# Antibody Variants Against a GIY-YIG Domain Protein

A tryptophan on a loop, one of three at the site, marks the surface studied here on a GIY-YIG domain-containing protein from Alphaproteobacteria. The site also takes in strand and helix residues, both hydrophobic and charged. The binder was an antibody Fv. All structures and binding effects were computed rather than measured, and may be mistaken.

Target sequence: MRTFEPTVYVLASHYRGRLYTGVTSDLMARIYQHRDETMQGYTSRRDIKRLVWFETHDDIEVAIAREKTIKRWPRQWKFNVIEEANPDWLDLAEPLGFPPLK

Starting design: VH: EVQLVQSGAEVKKPGASVKVSCKASGYFFINYYMHWVRQAPGQGLEWIGGIRPLLGTKFYRRKFQGRVTMTADTSTSTVYMELSSLRSEDTAVYYCARSVQFPFTFFYWGQGTLVTVSS VL: DVQVTQSPSSLSASVGDRVTITCRSSESLYEKYGINFLSWYLHKPGKAPQLLIYEASLRASGVPDRFSGSGSGTDFTLTISSLQPEDFATYYCQQSLGRVVTFGQGTKVEIK

In silico complex, binder last:
Amino acid sequence: MRTFEPTVYVLASHYRGRLYTGVTSDLMARIYQHRDETMQGYTSRRDIKRLVWFETHDDIEVAIAREKTIKRWPRQWKFNVIEEANPDWLDLAEPLGFPPLK
Amino acid sequence: EVQLVQSGAEVKKPGASVKVSCKASGYFFINYYMHWVRQAPGQGLEWIGGIRPLLGTKFYRRKFQGRVTMTADTSTSTVYMELSSLRSEDTAVYYCARSVQFPFTFFYWGQGTLVTVSS
Amino acid sequence: DVQVTQSPSSLSASVGDRVTITCRSSESLYEKYGINFLSWYLHKPGKAPQLLIYEASLRASGVPDRFSGSGSGTDFTLTISSLQPEDFATYYCQQSLGRVVTFGQGTKVEIK
Repeated sequence: MRTFEPTVYVLASHYRGRLYTGVTSDLMARIYQHRDETMQGYTSRRDIKRLVWFETHDDIEVAIAREKTIKRWPRQWKFNVIEEANPDWLDLAEPLGFPPLK
Repeated sequence: EVQLVQSGAEVKKPGASVKVSCKASGYFFINYYMHWVRQAPGQGLEWIGGIRPLLGTKFYRRKFQGRVTMTADTSTSTVYMELSSLRSEDTAVYYCARSVQFPFTFFYWGQGTLVTVSS
Repeated sequence: DVQVTQSPSSLSASVGDRVTITCRSSESLYEKYGINFLSWYLHKPGKAPQLLIYEASLRASGVPDRFSGSGSGTDFTLTISSLQPEDFATYYCQQSLGRVVTFGQGTKVEIK
């Protein structure tokens, strides 16, 4: 279940809660880092750990540009893109093989 | 390298069903969406629907709702499309195509599967 | 569903000609997300379609510079600046607003 492909992703604290947009070359490792960061960092301090959206690309430059674009979006546009594919804001880490968040 | 390899041509009678497969390789299967697009003789491209293997979520064009079923087998990295109650108008080349989650843009396509529906 | 309509339905051209094909959407493809979700494909008989342009103006990897896309909202154009022998094909525009995909009816570019 390892992903080395460039991926843009969005984490949420809860349904329509605080959002974090990131880009990585290894989604699984990055999600593990976000879940394991209990002491330091923006997402761990605000409990922003639920993977609600991601988009894998063949090219890292495309993924970086996409991430920059999405970061600048109004919250409503981020809600729109999340809810078209994930209307219930499910934690997509679970079908990727992670245990449920506690 | 990304490859999408489809099952071979089919000849069917009206009223029957057909199931076309699309085996994916060269990428992480569940990270992407798979779609089906067809072209009937003398016609343009027509999107049928798609599936998100990660969640098993299906999106069908309303015209095909009730006649089409898409499934994914993550253990074999294969997507299937089954079209039932076949009519002569369903004669077409059927393509699978991979997209990212948003927007649906088709960078990679299968080789196509000819389905012929004749009496 | 959002409809997209191409013009012309066919045209005849010679190698070296400048060719333009238009695509009109029944709804704005830009307004909901600030991105024009309009793609252009090339399709030859017996072969799979090939992506040329995505997001209205971005060239897919490996696509020659003679292909360019422009437009925003409802009106889009594919331009081939100098037609080559391998460019005689049928071209399709495609929208993907939301989770519904529609293709234009196609434009057949034939050798004169």

Numbering is sequential along each chain, and binder residues are identified as heavy-chain or light-chain.

## 1. Heavy-chain Arg52

Editing heavy-chain arginine 52 to phenylalanine brought a predicted loss in complex formation against the starting design, which remained the current lead. In CDR-H2, the arginine had hydrogen-bonded to the backbone of target Ala85. Phenylalanine cannot donate that bond, a possible cause, although its own placement was uncertain.

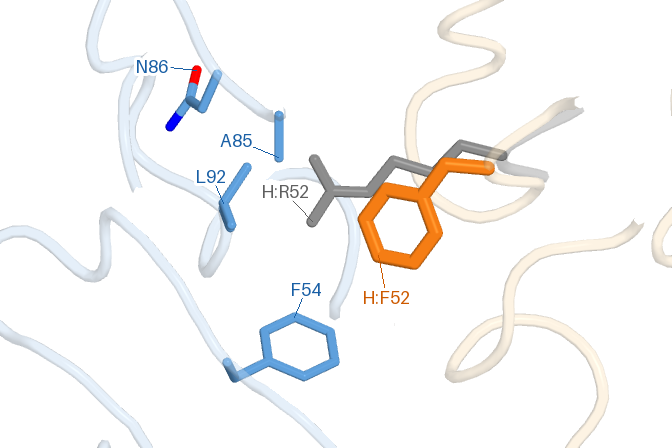
Heavy-chain arginine 52 (gray) to phenylalanine (orange), with target Phe54, Ala85, Asn86 and Leu92 in blue. Here and below, any dashes link polar atoms that lie close in one sampled model; only those that persist from model to model count as bonds in the text.

## 2. Heavy-chain Phe28

With heavy-chain phenylalanine 28 changed to threonine, the binder was predicted to outperform the current lead, and the edit was kept. This CDR-H1 position gave up packing against target Arg2, Thr3 and Glu5, but retained its backbone hydrogen bond to Glu5 and added one from the side chain. A hydroxyl probably suited that carboxylate better than a ring did, even though heavy-chain Tyr32 lost its own bond there.

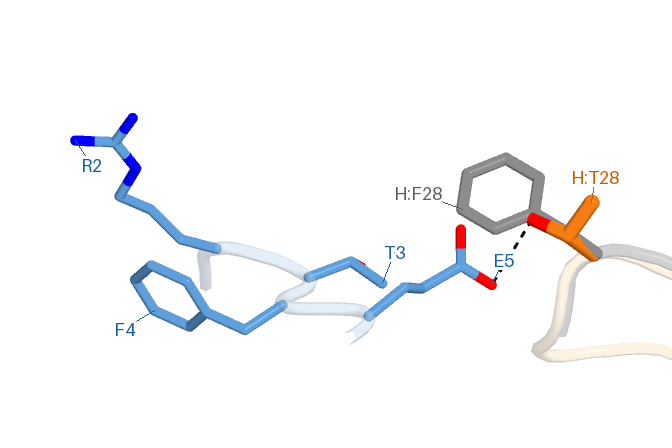
Heavy-chain phenylalanine 28 to threonine, beside target Arg2, Thr3, Phe4 and Glu5.

## 3. Heavy-chain Phe102

Heavy-chain phenylalanine 102 to leucine greatly increased predicted affinity and was carried forward. Both CDR-H3 residues made backbone hydrogen bonds to target Glu55 and Arg66 and rested against Trp73 and Val81. Leucine also reached target Trp53, while light-chain Tyr33 gained contact with target Trp77. The smaller, branched side chain apparently fitted this hydrophobic patch better than a flat ring.

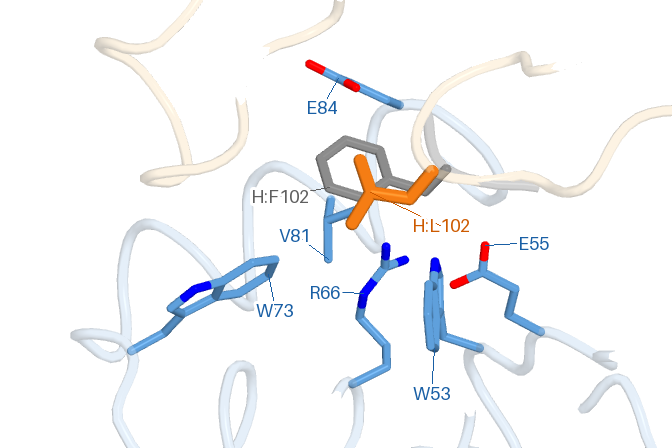
Heavy-chain phenylalanine 102 to leucine, among target Trp53, Glu55, Arg66, Trp73 and Val81.

## 4. Heavy-chain Ile30

Heavy-chain isoleucine 30 to threonine made no appreciable difference to predicted binding and was not retained. Packing from CDR-H1 against target Leu96 gave way to glancing contact with Phe54 and Leu96, suggesting that it had contributed little.

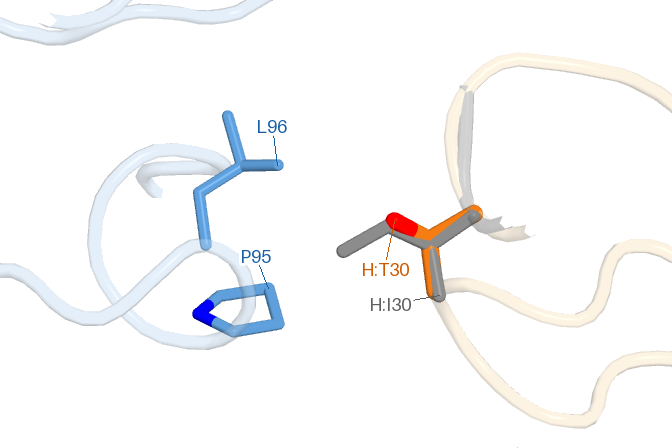
Heavy-chain isoleucine 30 to threonine, near target Pro95 and Leu96.

## 5. Heavy-chain Tyr32

With heavy-chain tyrosine 32 changed to arginine, the binder underperformed the current lead in the prediction. Arginine kept the CDR-H1 contact with target Thr56, formed salt bridges with Glu5 and Asp58, and bonded to the backbones of Thr56 and His57. However, heavy-chain Asn31 lost its hold on target Thr56. That loss, or the cost of stripping water from charged groups, may have outweighed the additions.

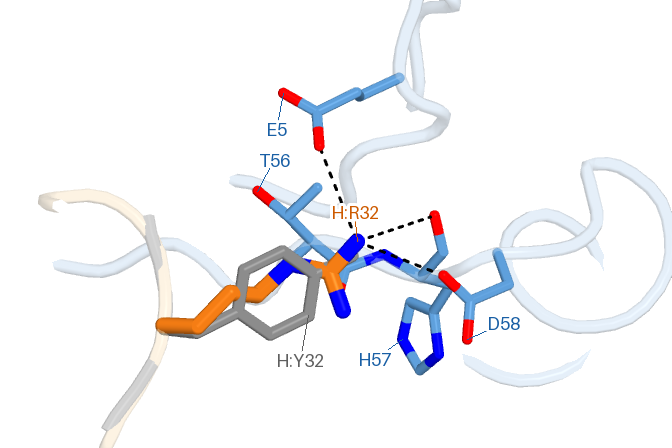
Heavy-chain tyrosine 32 to arginine, with target Glu5, Thr56, His57 and Asp58.

## 6. Light-chain Arg99

Light-chain arginine 99 to valine sharply decreased predicted affinity and was discarded. The CDR-L3 arginine had lain against target Glu84 and Ala85 and hydrogen-bonded to the Glu84 backbone. Valine kept only the Glu84 packing, suggesting a need for a long, positively charged hydrogen-bond donor.

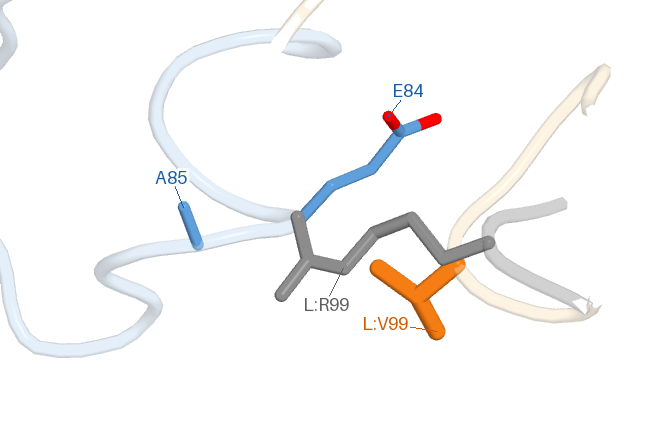
Light-chain arginine 99 to valine, beside target Glu84 and Ala85.

## 7. Heavy-chain Asn31

Heavy-chain asparagine 31 to phenylalanine produced a predicted gain in complex formation and joined the current lead. This CDR-H1 position lost its hydrogen bond to target Thr56, but its packing spread from Phe54 and Thr56 to include Glu5, Leu27 and Leu96. Covering this largely hydrophobic surface probably more than repaid the lost bond.

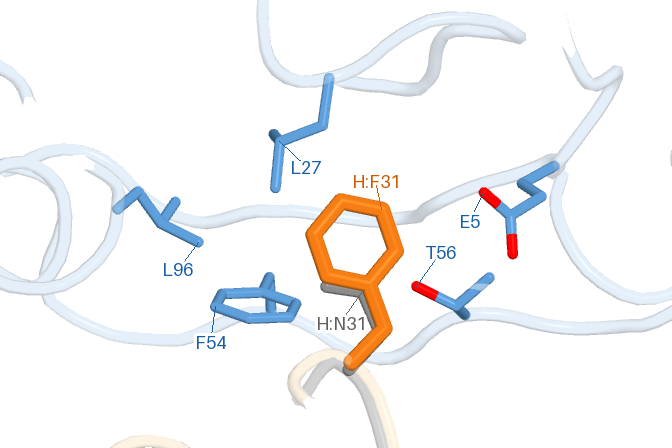
Heavy-chain asparagine 31 to phenylalanine, among target Glu5, Leu27, Phe54, Thr56 and Leu96.

## 8. Light-chain Arg99

With light-chain arginine 99 changed to lysine, the binder matched the current lead in predicted binding, and arginine stayed. Lysine lost contact with target Ala85 but preserved the packing and the bond to the backbone at Glu84. Set beside the valine round, this pointed to that bond or the positive charge as the important feature.

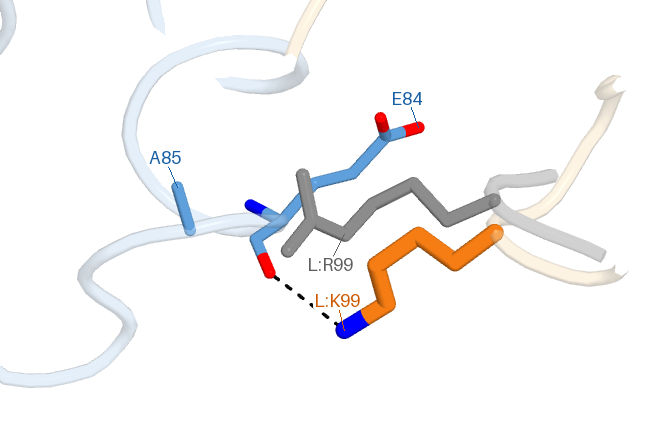
Light-chain arginine 99 to lysine, beside target Glu84 and Ala85.

## 9. Heavy-chain Pro103

Heavy-chain proline 103 to leucine left computed affinity level with the current lead and was not adopted. The CDR-H3 proline only grazed target Arg66, as leucine did Glu55 and Arg66. Neighbouring heavy-chain Leu102 lost contacts with target Trp53, Arg66 and Val81, so the contacts did not readily explain the tie.

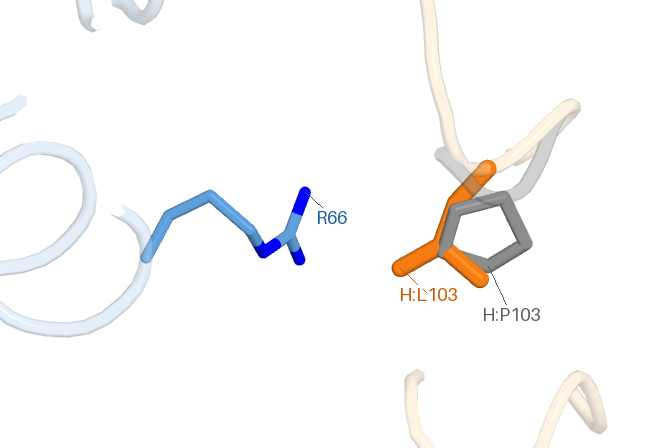
Heavy-chain proline 103 to leucine, near target Arg66.

## 10. Heavy-chain Gln101

The predicted consequence of heavy-chain glutamine 101 to alanine was a loss in binding, so glutamine stayed. From CDR-H3, it had packed against target Trp53, bonded to the Phe54 backbone and used its own backbone to bond to Glu55. Alanine merely rested on Glu55, and heavy-chain Leu102 lost contact with target Trp53 and Trp73. Glutamine may therefore have both gripped the strand and positioned its neighbour.

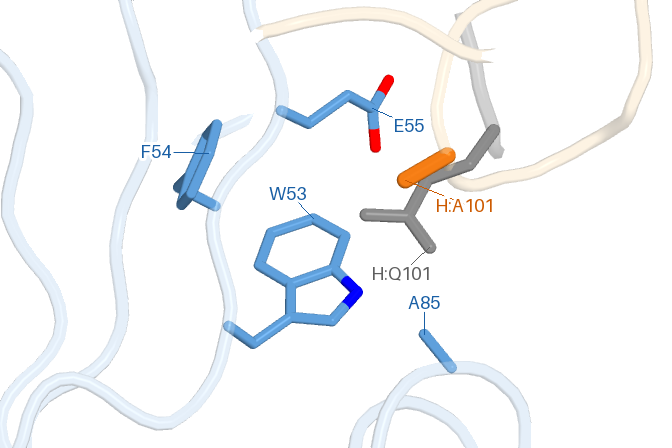
Heavy-chain glutamine 101 to alanine, with target Trp53, Phe54, Glu55 and Ala85.

## 11. Light-chain Lys32

With light-chain lysine 32 changed to arginine, the binder was predicted to match the current lead, which was retained. Either positive side chain formed a salt bridge from CDR-L1 to target Glu84, consistent with an even exchange.

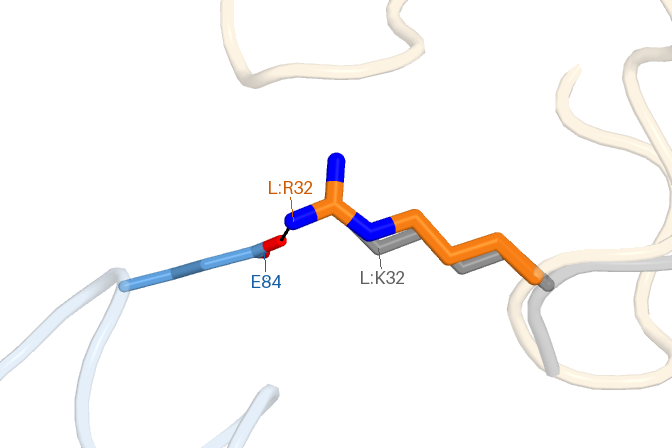
Light-chain lysine 32 to arginine, beside target Glu84.

## 12. Heavy-chain Phe31

Heavy-chain phenylalanine 31 to valine decreased modelled affinity relative to the current lead. Valine still met target Phe54 and Thr56 but no longer reached Glu5, Leu27 or Leu96, and heavy-chain Ile30 also lost its packing against target Leu96. Hydrophobic character without the ring's reach appeared insufficient.

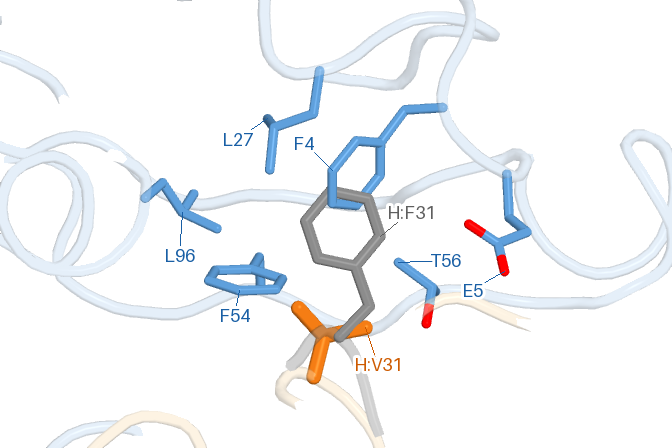
Heavy-chain phenylalanine 31 to valine, among target Glu5, Leu27, Phe54, Thr56 and Leu96.

## 13. Light-chain Lys32

Light-chain lysine 32 to serine had no clear consequence for predicted complex formation and was not kept. The salt bridge to target Glu84 disappeared, and serine only brushed target Trp77. The bridge thus seemed dispensable, as is common where water competes for charged groups.

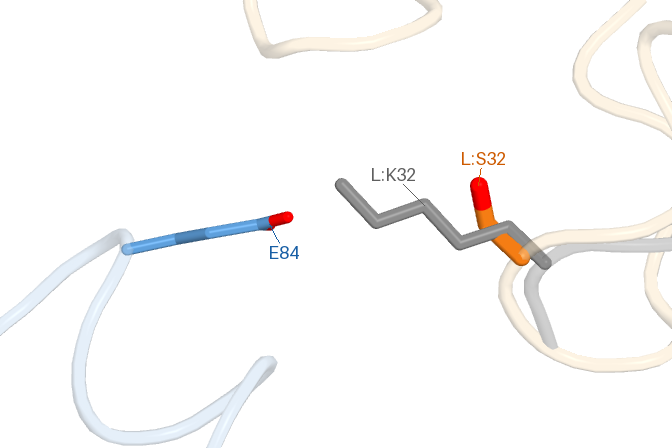
Light-chain lysine 32 to serine, with target Glu84.

## 14. Heavy-chain Lys58

With heavy-chain lysine 58 changed to proline, predicted binding matched the current lead, and lysine stayed. Neither CDR-H2 residue made lasting contact with the target, which probably explained the tolerance. The salt bridge from light-chain Lys32 to target Glu84 was again lost without evident cost.

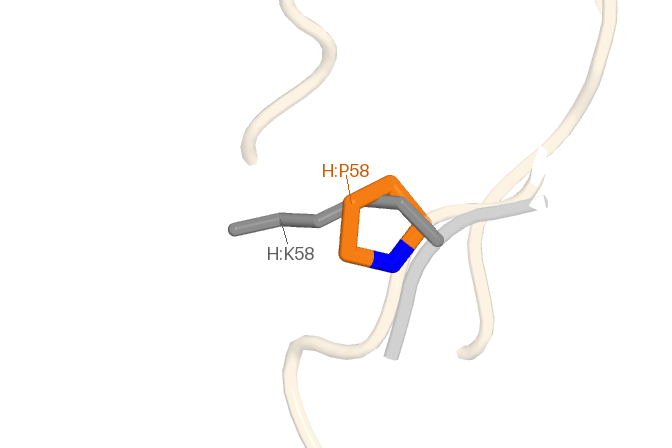
Heavy-chain lysine 58 to proline, with no target residue close enough to draw.

## 15. Heavy-chain Val100

Heavy-chain valine 100 to asparagine gave a predicted affinity similar to that of the current lead and was set aside. Asparagine preserved the CDR-H3 contact with target Glu55, and also packed against Thr56 and bonded to its backbone. The new bond may only have replaced bonds to water.

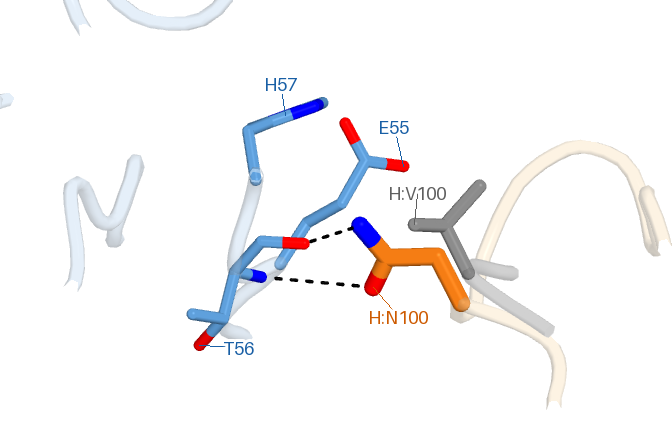
Heavy-chain valine 100 to asparagine, near target Glu55, Thr56 and His57.

## 16. Heavy-chain Tyr32

Heavy-chain tyrosine 32 to histidine brought neither gain nor loss in predicted binding, so tyrosine remained. Both rings lay against target Thr56. Given the arginine round, an aromatic ring seemed better suited here than a long, charged side chain.

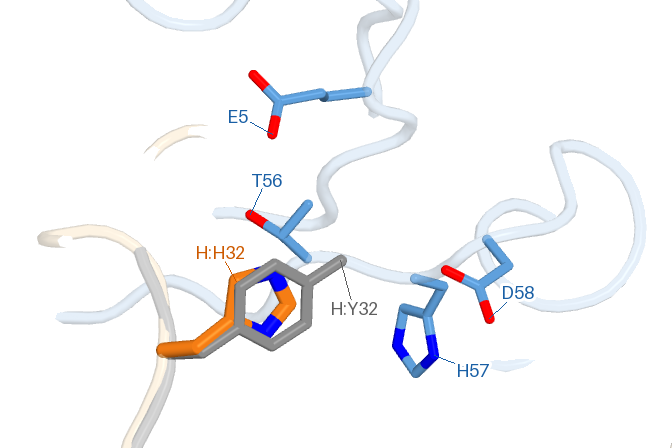
Heavy-chain tyrosine 32 to histidine, with target Glu5, Thr56, His57 and Asp58.

## 17. Heavy-chain Val100

With heavy-chain valine 100 changed to threonine, the binder was computed to match the current lead and did not replace it. These similarly shaped residues both packed against target Glu55, suggesting, as asparagine had, that polarity mattered little here.

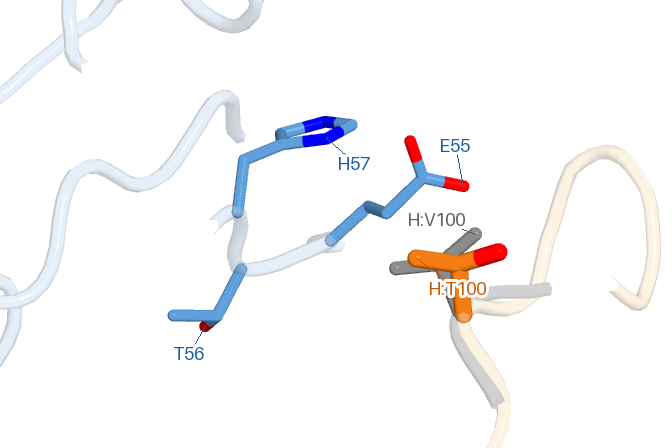
Heavy-chain valine 100 to threonine, near target Glu55, Thr56 and His57.

## 18. Heavy-chain Phe31

Heavy-chain phenylalanine 31 to alanine lowered predicted affinity, and phenylalanine was retained. Alanine touched target Phe4 and Thr56 but gave up Glu5, Leu27, Phe54 and Leu96, while heavy-chain Gln101 lost its bond to the target Phe54 backbone. As with valine, reduced hydrophobic coverage was the likely cause.

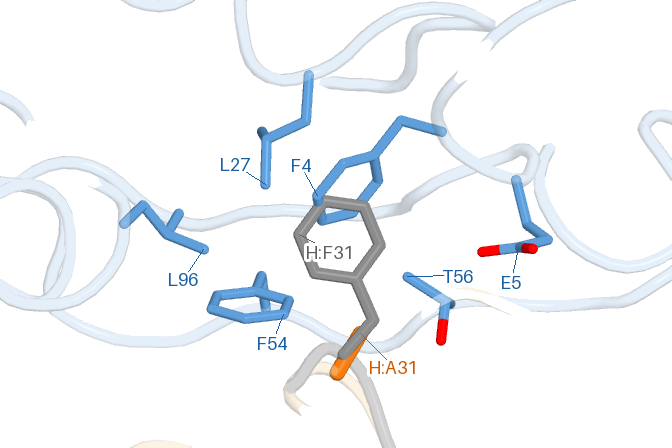
Heavy-chain phenylalanine 31 to alanine, among target Phe4, Glu5, Leu27, Phe54, Thr56 and Leu96.

## Final design and target preferences

The best design was the lead established in round 7. It combined three heavy-chain edits: phenylalanine 28 to threonine, phenylalanine 102 to leucine and asparagine 31 to phenylalanine. Its predicted binding was far better than that of the starting design, and its interface was modelled with confidence.

Final design: VH: EVQLVQSGAEVKKPGASVKVSCKASGYTFIFYYMHWVRQAPGQGLEWIGGIRPLLGTKFYRRKFQGRVTMTADTSTSTVYMELSSLRSEDTAVYYCARSVQLPFTFFYWGQGTLVTVSS VL: DVQVTQSPSSLSASVGDRVTITCRSSESLYEKYGINFLSWYLHKPGKAPQLLIYEASLRASGVPDRFSGSGSGTDFTLTISSLQPEDFATYYCQQSLGRVVTFGQGTKVEIK

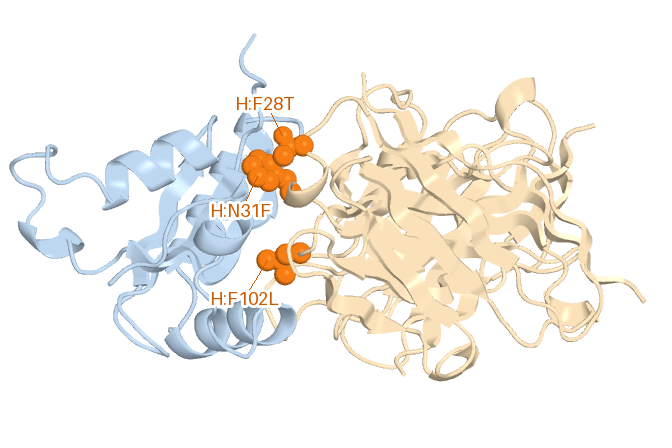
The final complex, with the target pale blue, the binder pale orange and the side chains changed from the start as orange spheres.

The predictions favored hydrophobic side chains sized to their patches: leucine at heavy-chain 102 against target Trp53, Trp73 and Val81, and phenylalanine at heavy-chain 31 across target Leu27, Phe54 and Leu96. They also favored a small hydroxyl side chain at heavy-chain 28 beside target Glu5, and a ring at heavy-chain 32. Long hydrogen-bond donors reaching the target backbone were preferred as well: heavy-chain Arg52 and Gln101, and arginine or lysine at light-chain 99.

Heavy-chain positions 30, 58, 100 and 103 and light-chain position 32 tolerated the edits tried, without benefit. The predictions argued against shrinking heavy-chain Phe31, placing arginine at heavy-chain 32 despite its salt bridges, and replacing the long donors with nonpolar residues, above all at light-chain 99.